Student: The target is a RelE/ParE family toxin from Enterobacterales, possibly one domain of it; such proteins are the toxin halves of bacterial toxin-antitoxin pairs.
Target sequence: MKCSNHYYNSRHNEKGLFMGFTLYVHKRFDRVFKKTRLTDSVLCYAEGDVITGVFEADLGGGVIKKRLALHQGKRGGVRTVIFFRQGTNLVYYDGWVKNLSRKYAREIDEDQLDTYRDVARMFFRANSEVMSLLVRSGMVREVKCNEN
The binder is a nanobody, numbered straight along its chain.
Starting binder sequence: QVQLQESGGGLVQPGGSLRLSCAASGFTEYIGVVGWFRQAPGKEREFVAASRWSGSSTNYADSVKGRFTISTDNAKNTVYLQMNSLNSGDTAVYYCAAELFTPWPYTNPDEYNYWGQGTQVTVSS

The two are predicted to dock like this:
Amino acid sequence: MKCSNHYYNSRHNEKGLFMGFTLYVHKRFDRVFKKTRLTDSVLCYAEGDVITGVFEADLGGGVIKKRLALHQGKRGGVRTVIFFRQGTNLVYYDGWVKNLSRKYAREIDEDQLDTYRDVARMFFRANSEVMSLLVRSGMVREVKCNEN
Amino acid sequence: QVQLQESGGGLVQPGGSLRLSCAASGFTEYIGVVGWFRQAPGKEREFVAASRWSGSSTNYADSVKGRFTISTDNAKNTVYLQMNSLNSGDTAVYYCAAELFTPWPYTNPDEYNYWGQGTQVTVSS
């Protein structure tokens, strides 16, 4: 299964959207979903959705809630917290499996949303030097989405 | 990279107070969380306190709760640890720690990539 042909990361297509921006996955996201079969292919597809405005909620400050399907036949899926606004890299930051964690199964409260917005602002201001530091330190990993 | 420098350690009598400071430089606009850890001779480094850089969320070890207060001054890029009612069990080298792009006041030292060199606190009669 391939990512959308609108997906970015060293890719041009006839639509040319979001050229030059990168998909990152924060270690917190990987930690939350460590025991799931959530794949980079799913993340790449969802990136295309987010860039084109397809998501469950815009929580303000570039914080987006997006539902992802884990696997064919799986119920519930997962909810993800994504940092994105036009002209920036996209970062998968946090999330939860719908019927698993009590802490992550709740609505995002105002304090937690404030927390997400703080971190999102940091990512939106980060230049390539800072992002390289984060990759080398293991804070984030870069995902290279291919068109198939 | 983030550089951290502690100060304010010293010798204090039981029941006394001390205020530690930690000055941060480099990439300071990306600091999400800061914390204090301590290490007594022959023991593992242990969690003392941590705070979201904005100051709205804090976490304390049970052994210091009610006696120690972590705070931040973002204009000065400084985090503080006010230590009151000190006892001999508080004698240790105190380390300032920080992590970028995360606001969670983690208790696990492995979550922090940036560390100061430490400042000695000695509580003696």
What does the site look like?

Tutor: It has three characters. One end is basic, with the target's Lys27, Arg28 and Arg31. Another stretch is acidic, with Asp111, Asp114 and Asp118. Between and beyond them lies a greasy surface: Met122, Phe123, Ala126, Val130, Leu133, Leu134 and Met139. The starting binder reaches it mostly through its first and third binding loops, CDR1 and CDR3. Nobody has made or tested any binder discussed here: the structures are computed, and so is every statement about binding.

Student: The first step is F101W. In CDR3, the binder's Phe101 sits among the target's Met122, Phe123, Ala126, Val130 and Leu134. Is the variant a stronger or a weaker candidate?

Tutor: Much weaker, by prediction, so Phe101 stays. The model finds no dependable placement for the variant, so there are no new contacts to read. Trp is larger than Phe, and the extra bulk may not fit among those side chains.

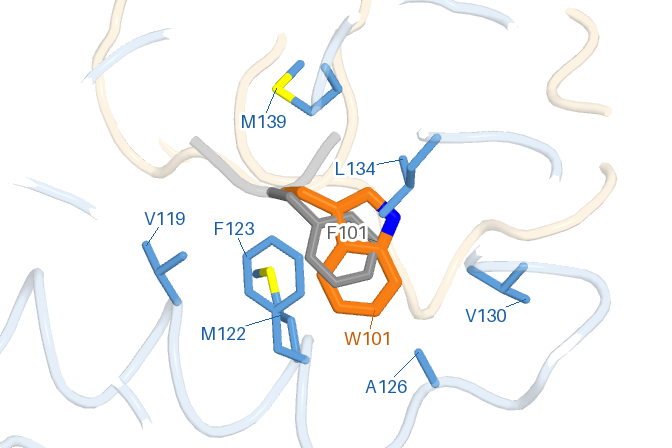
F101W in close-up, with the old side chain gray, the new one orange and the target's Val119, Met122, Phe123, Ala126, Val130, Leu134 and Met139 blue. Only one of the repeated predictions is pictured each time, with dashes for its possible hydrogen bonds; the text counts only contacts that most of the models share.

Student: The next step combines Y30V, I31H and L100V. Tyr30, in CDR1, lies against Met122, Arg125, Ala126 and Val130, and its side chain hydrogen-bonds to Arg125's backbone. Ile31 grazes Met122; Leu100, in CDR3, grazes Leu133, Leu134 and Met139. Where does this land relative to the current lead?

Tutor: Far below it, the predictions say, and the lead is unchanged. Again the model can't place the binder reliably. Val30 cannot make Tyr's side-chain hydrogen bond, which may contribute, but three changes came together and none can be blamed alone.

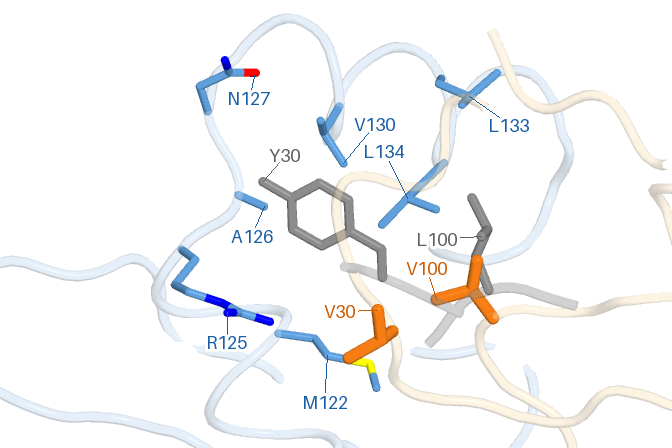
Y30V and L100V laid onto the earlier design's pose, near the target's Met122, Arg125, Ala126, Asn127, Val130, Leu133 and Leu134.

Student: Now L100F alone, at that same lightly touching Leu100. Which direction does the predicted affinity move?

Tutor: Sharply downward, so Leu100 is kept. No trustworthy pose emerges. Leu100's light contacts don't explain so large a drop; Phe's added bulk is one possible cause.

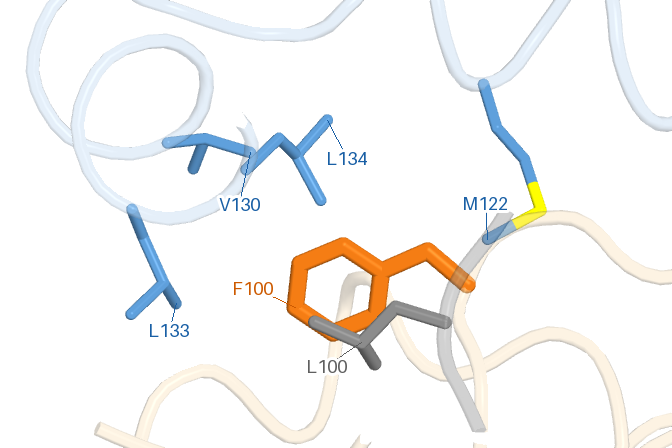
L100F beside the target's Met122, Val130, Leu133 and Leu134.

Student: The following step joins E29R, L100V and Y106S. Glu29, in CDR1, makes a hydrogen bond from its backbone to Arg125. Leu100 has the contacts we described, and Tyr106, in CDR3, only skims Arg28. Stronger or weaker?

Tutor: Weaker by a wide margin, it is predicted, and nothing carries forward. The variant has no settled position on the target. Arg29 would bring positive charge near the target's Arg125, which may be unfavourable, but the three effects can't be separated.

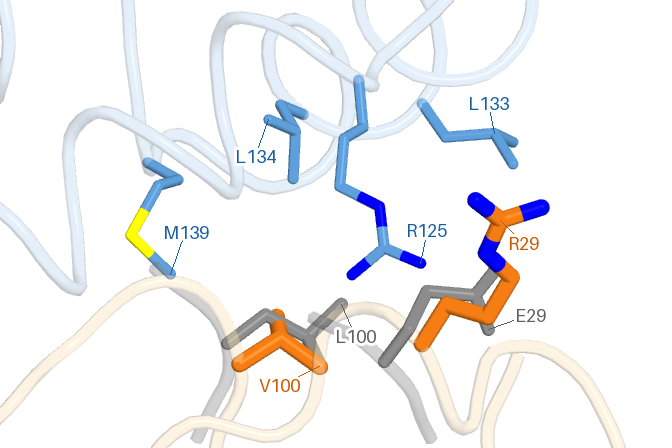
E29R and L100V with the target's Arg125, Leu133, Leu134 and Met139.

Student: Next come Y30D, L100S and F101Y together. Tyr30 and Phe101 hold the greasy contacts already described, while Leu100 adds its light touch. Where does this variant land?

Tutor: Far below the current lead in the predictions, so all three residues stay. The pose is unreliable once more. Each substitution adds polarity at or beside a greasy surface, a plausible reason for the loss, though not one that singles out a culprit.

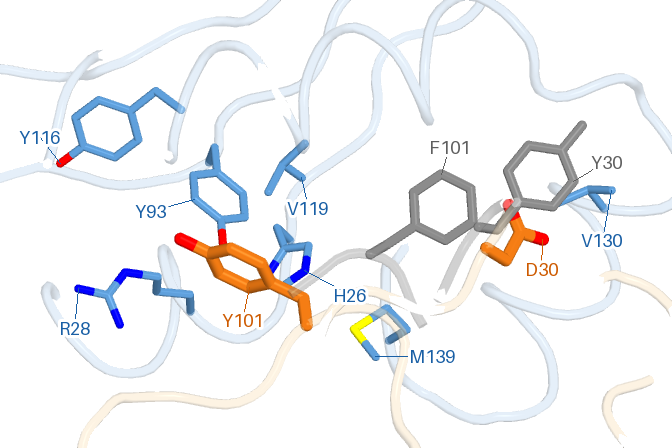
Y30D and F101Y laid onto the earlier design's pose, near the target's His26, Arg28, Tyr93, Tyr116, Val119, Val130 and Met139.

Student: The next step is T102N alone. Thr102, in CDR3, lightly meets Tyr93 and Val119. Which way does affinity go?

Tutor: Upward, by prediction, and Asn102 joins the current lead. It now lies against Met139. Tyr106 gains a hydrogen bond to Arg28, while Phe101 loses its contact with Ala126. Asn's longer side chain may simply reach more of the target than Thr's.

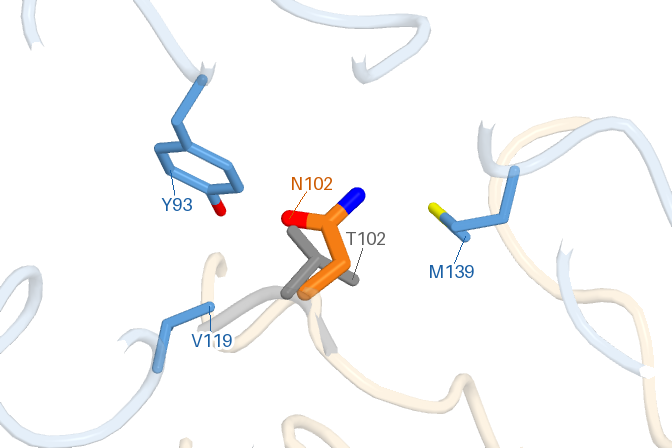
T102N with the target's Tyr93, Val119 and Met139.

Student: On that lead, S57R, P103G and W104F come together. Ser57, in CDR2, has no lasting contact. In CDR3, Pro103 rests on Thr115 and Val119; Trp104 covers Arg28, Thr115 and Tyr116 and hydrogen-bonds to Tyr93. Is this stronger or weaker?

Tutor: Stronger, the predictions suggest, and all three are carried forward. Arg57 forms a salt bridge with Asp111, a sensible pairing of opposite charges. Gly103 hydrogen-bonds to Tyr93 through its backbone, and Phe104 lies against Arg28, Tyr93, Thr115 and Tyr116. Phe101 regains Ala126 and adds a backbone hydrogen bond to His26, while Asn102 hydrogen-bonds to Tyr93. The gain belongs to the set.

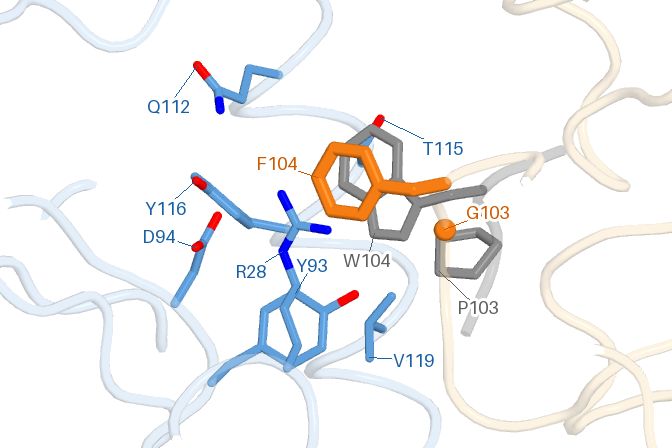
P103G and W104F among the target's Arg28, Tyr93, Asp94, Gln112, Thr115, Tyr116 and Val119.

Student: Now E99M, Y106E and N113D, all in CDR3. Glu99 lies against Met139, Tyr106 hydrogen-bonds to Arg28, and Asn113 has no stable contact. Where does the variant land?

Tutor: Above the current lead, by prediction, so it becomes the new one. Glu106 forms salt bridges with Arg28 and Arg31, and Asp113 forms one with Lys27. Met99 makes no lasting contact, but Phe101 now reaches Met139, and Asn102 rests on His26 and Tyr93. Acidic side chains suit this basic end, a likely part of the gain, though the three changes aren't separated.

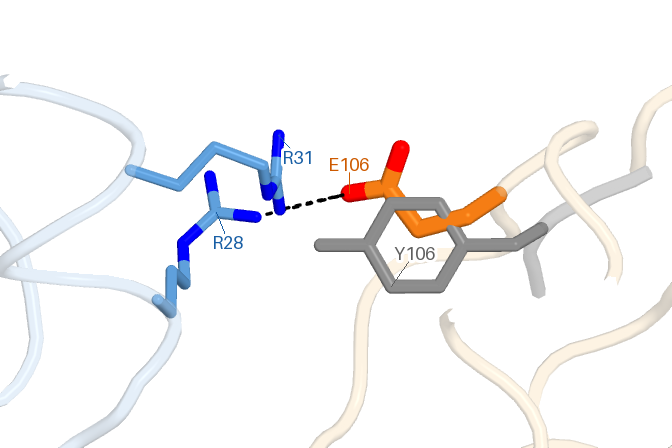
Y106E with the target's Arg28 and Arg31.

Student: The next step brings R52H, N102W and F104Q. Arg52, in CDR2, bridges Asp111 and Asp118 and hydrogen-bonds to Thr115 and Asp114's backbone. Asn102 rests on His26 and Tyr93, with a hydrogen bond to Tyr93. Phe104 covers Arg28, Tyr93, Gln112, Thr115 and Tyr116. Which direction does affinity move?

Tutor: Downward, it is predicted, so none is kept. His52 keeps contact with Thr115 and Asp118 but loses the salt bridges. Trp102 shifts to His26, Lys27 and Arg28, and Gln104 only brushes Arg28 and Gln112. Arg57's bridge to Asp111, Glu106's to Arg31 and Phe101's contact with Met139 also go. Lost charge pairing may matter, but the contributions are mixed.

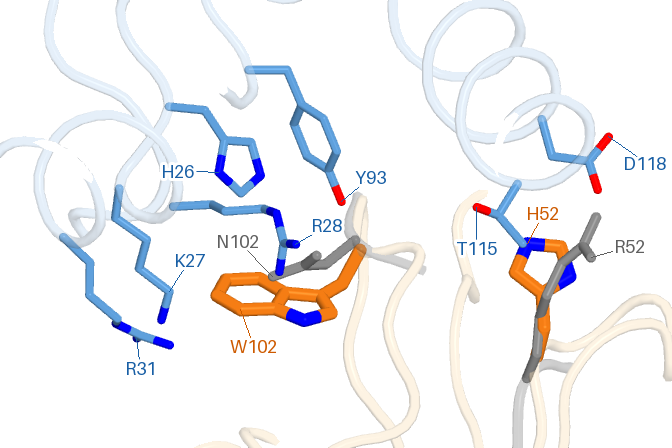
R52H and N102W near the target's His26, Lys27, Arg28, Arg31, Tyr93, Thr115 and Asp118.

Student: Then R57Y alone. Arg57 lies against Asp111 and forms a salt bridge with it. Stronger or weaker?

Tutor: Neither; the two are predicted to be about equal, and the current lead keeps Arg57. Tyr57 still rests on Asp111 without the salt bridge. Arg52 also trades its own bridge to Asp111 for a hydrogen bond to that residue's backbone. Retained contact may offset the lost charge pairing.

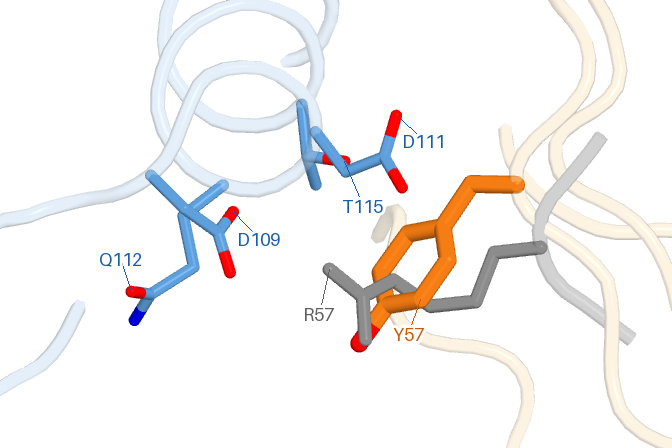
R57Y beside the target's Asp109, Asp111, Gln112 and Thr115.

Student: Next, N102T, F104Y and E106G. Asn102 and Phe104 have the contacts just described, and Glu106 bridges Arg28 and Arg31. Where does this land?

Tutor: Far below the current lead in the predictions, so it is set aside. Thr102 keeps the hydrogen bond to Tyr93 but no longer rests on His26 or Tyr93. Tyr104 touches only Arg28 and Gln112, with a hydrogen bond to Gln112. Gly106 has no side chain to pair with the arginines, a likely cost. Glu111's bridge to Arg31 and Phe101's contact with Val130 vanish too, so the blame is shared.

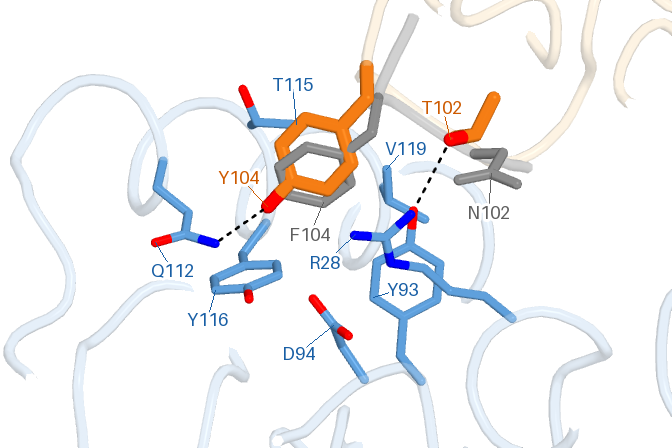
N102T and F104Y with the target's Arg28, Tyr93, Asp94, Gln112, Thr115, Tyr116 and Val119.

Student: The step after combines F27I, R57T and E106F. Phe27, in CDR1, rests on Leu133; Arg57 pairs with Asp111, and Glu106 with Arg28 and Arg31. Which way does affinity move?

Tutor: Downward, by prediction, leaving the lead as it was. Ile27 and Thr57 merely graze their old partners, and Phe106 lies against Arg28 without a salt bridge. Asn102 loses His26, and Gly103 loses its backbone hydrogen bond to Tyr93. Losing acidic charge at 106 is a plausible contributor, not an isolated cause.

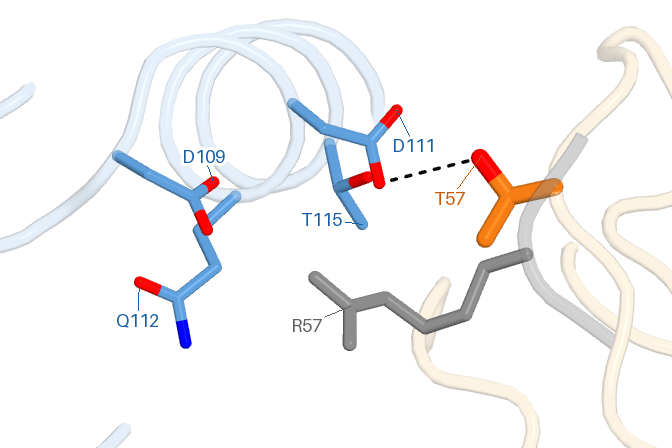
R57T near the target's Asp109, Asp111, Gln112 and Thr115.

Student: Now L100Y, F101N and F104Y. Leu100 skims Met139. Phe101 fills the greasy patch from Met122 to Met139 and hydrogen-bonds to His26 through its backbone; Phe104 keeps its broad contacts. Stronger or weaker?

Tutor: Far weaker, it is predicted, and the lead stands. The model gives no pose worth trusting. Asn101 is smaller and polar where the surroundings are greasy, a likely handicap, but it doesn't arrive alone.

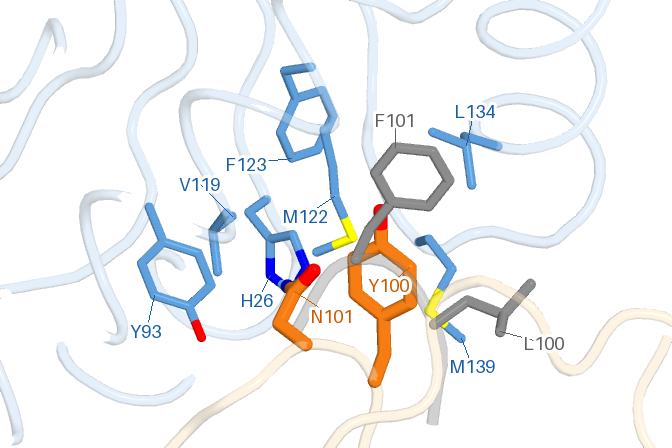
L100Y and F101N near the target's His26, Tyr93, Val119, Met122, Phe123, Leu134 and Met139.

Student: The next step is F27V, R52Y and F104R. Phe27 rests on Leu133, Arg52 engages the acidic stretch, and Phe104 covers Arg28, Tyr93 and their neighbours. Where does it land?

Tutor: Far below the lead, the predictions indicate, so nothing changes. Val27 loses its target contact. Tyr52 touches Thr115 and Asp118, with a hydrogen bond to Asp118, but has no salt bridge. Arg104 sits close to the target's Arg28 and Arg106, where like charges probably repel. Arg57's bridge to Asp111 and Phe101's contact with Met139 also disappear.

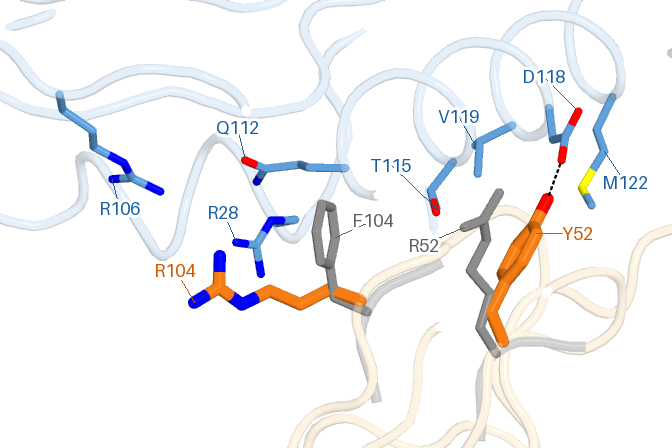
R52Y and F104R near the target's Arg28, Arg106, Gln112, Thr115, Asp118, Val119 and Met122.

Student: Then F27N, I31L and F101H. Phe27 rests on Leu133, Ile31 grazes Met122, and Phe101 fills its greasy patch. Which direction does affinity take?

Tutor: Steeply downward, by prediction; the three original residues remain. No reliable placement appears. Asn27 and His101 are both more polar than Phe, which may suit these greasy neighbours poorly, though the step can't apportion the loss.

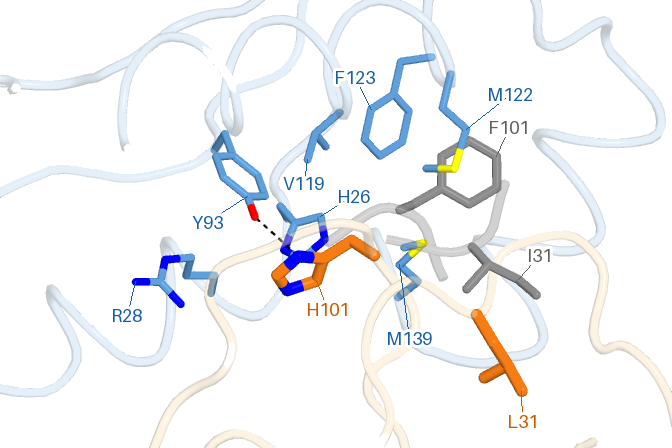
I31L and F101H with the target's His26, Arg28, Tyr93, Val119, Met122, Phe123 and Met139.

Student: Next, E29Q, F101Y and E106W. Glu29 now only grazes Met122 and Arg125; Phe101 and Glu106 hold their greasy and charged contacts. Stronger or weaker?

Tutor: Much weaker, the predictions say, and the current lead is retained. The binder's position is again uncertain. Trp106 lacks the negative charge that pairs with Arg28 and Arg31, and Tyr101 adds a polar group in a greasy place. Either could contribute.

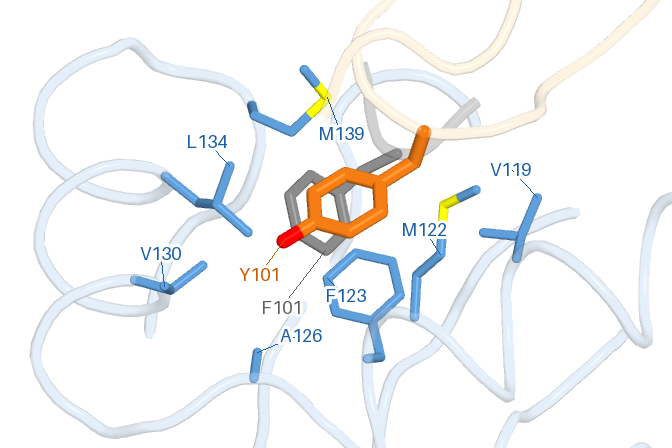
F101Y with the target's Val119, Met122, Phe123, Ala126, Val130, Leu134 and Met139.

Student: And F104V alone, where Phe104 covers Arg28, Tyr93, Gln112, Thr115 and Tyr116?

Tutor: It lands below the current lead, by prediction, so Phe104 stays. Val104 only brushes Arg28 and Tyr93, and Arg52 loses its bridge to Asp111. Val is smaller and not aromatic, so it probably covers too little of this surface.

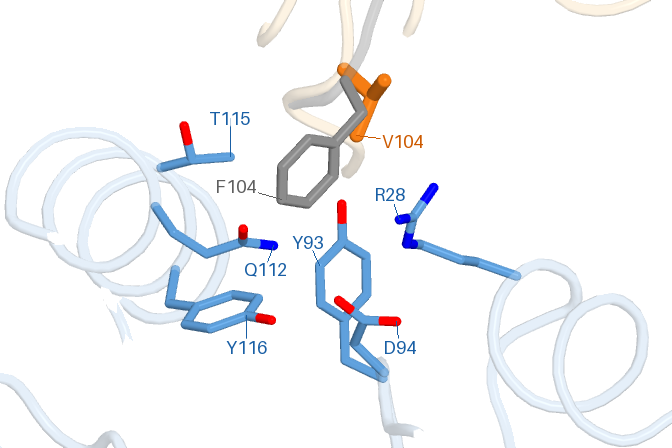
F104V with the target's Arg28, Tyr93, Asp94, Gln112, Thr115 and Tyr116.

Student: Which design is best overall?

Tutor: The one carrying T102N, S57R, P103G, W104F, E99M, Y106E and N113D. It is predicted to be a far stronger candidate than the start.
Final binder sequence: QVQLQESGGGLVQPGGSLRLSCAASGFTEYIGVVGWFRQAPGKEREFVAASRWSGSRTNYADSVKGRFTISTDNAKNTVYLQMNSLNSGDTAVYYCAAMLFNGFPETNPDEYDYWGQGTQVTVSS

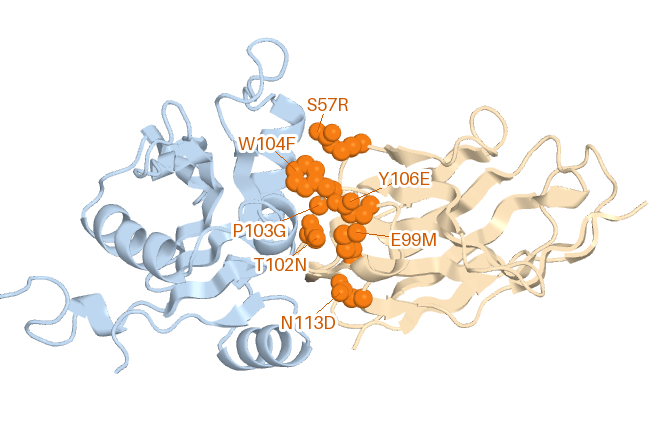
The whole final complex, target pale blue and binder pale orange, with side chains that differ from the start shown as orange spheres.

Student: So what does this target want from a binder?

Tutor: The predictions favor Phe at 101, deep in the greasy patch: Trp alone fares far worse, and Tyr, Asn and His all appear in losing combinations. They favor Phe at 104 too. Val alone is weaker there, and Gln, Tyr and Arg lose in company; a positive charge facing Arg28 looks especially unwise. Asn at 102 beats Thr in a direct comparison.

For the basic end, acidic side chains at 106, 111 and 113 look favorable, though no step tests them singly. For the acidic stretch, Arg52 appears valuable, since His and Tyr both lose there, but only alongside other changes. Position 57 is more forgiving: Arg and Tyr look equivalent.

In CDR1, keeping Phe27 and Tyr30 against the greasy surface is the safer choice, again on combined evidence. Leu100 is best left alone: Phe there is predicted to be far worse, even though Leu's few contacts don't show why. Above all, avoid extra bulk or polarity at 101, and avoid giving up the charge pairs at either end.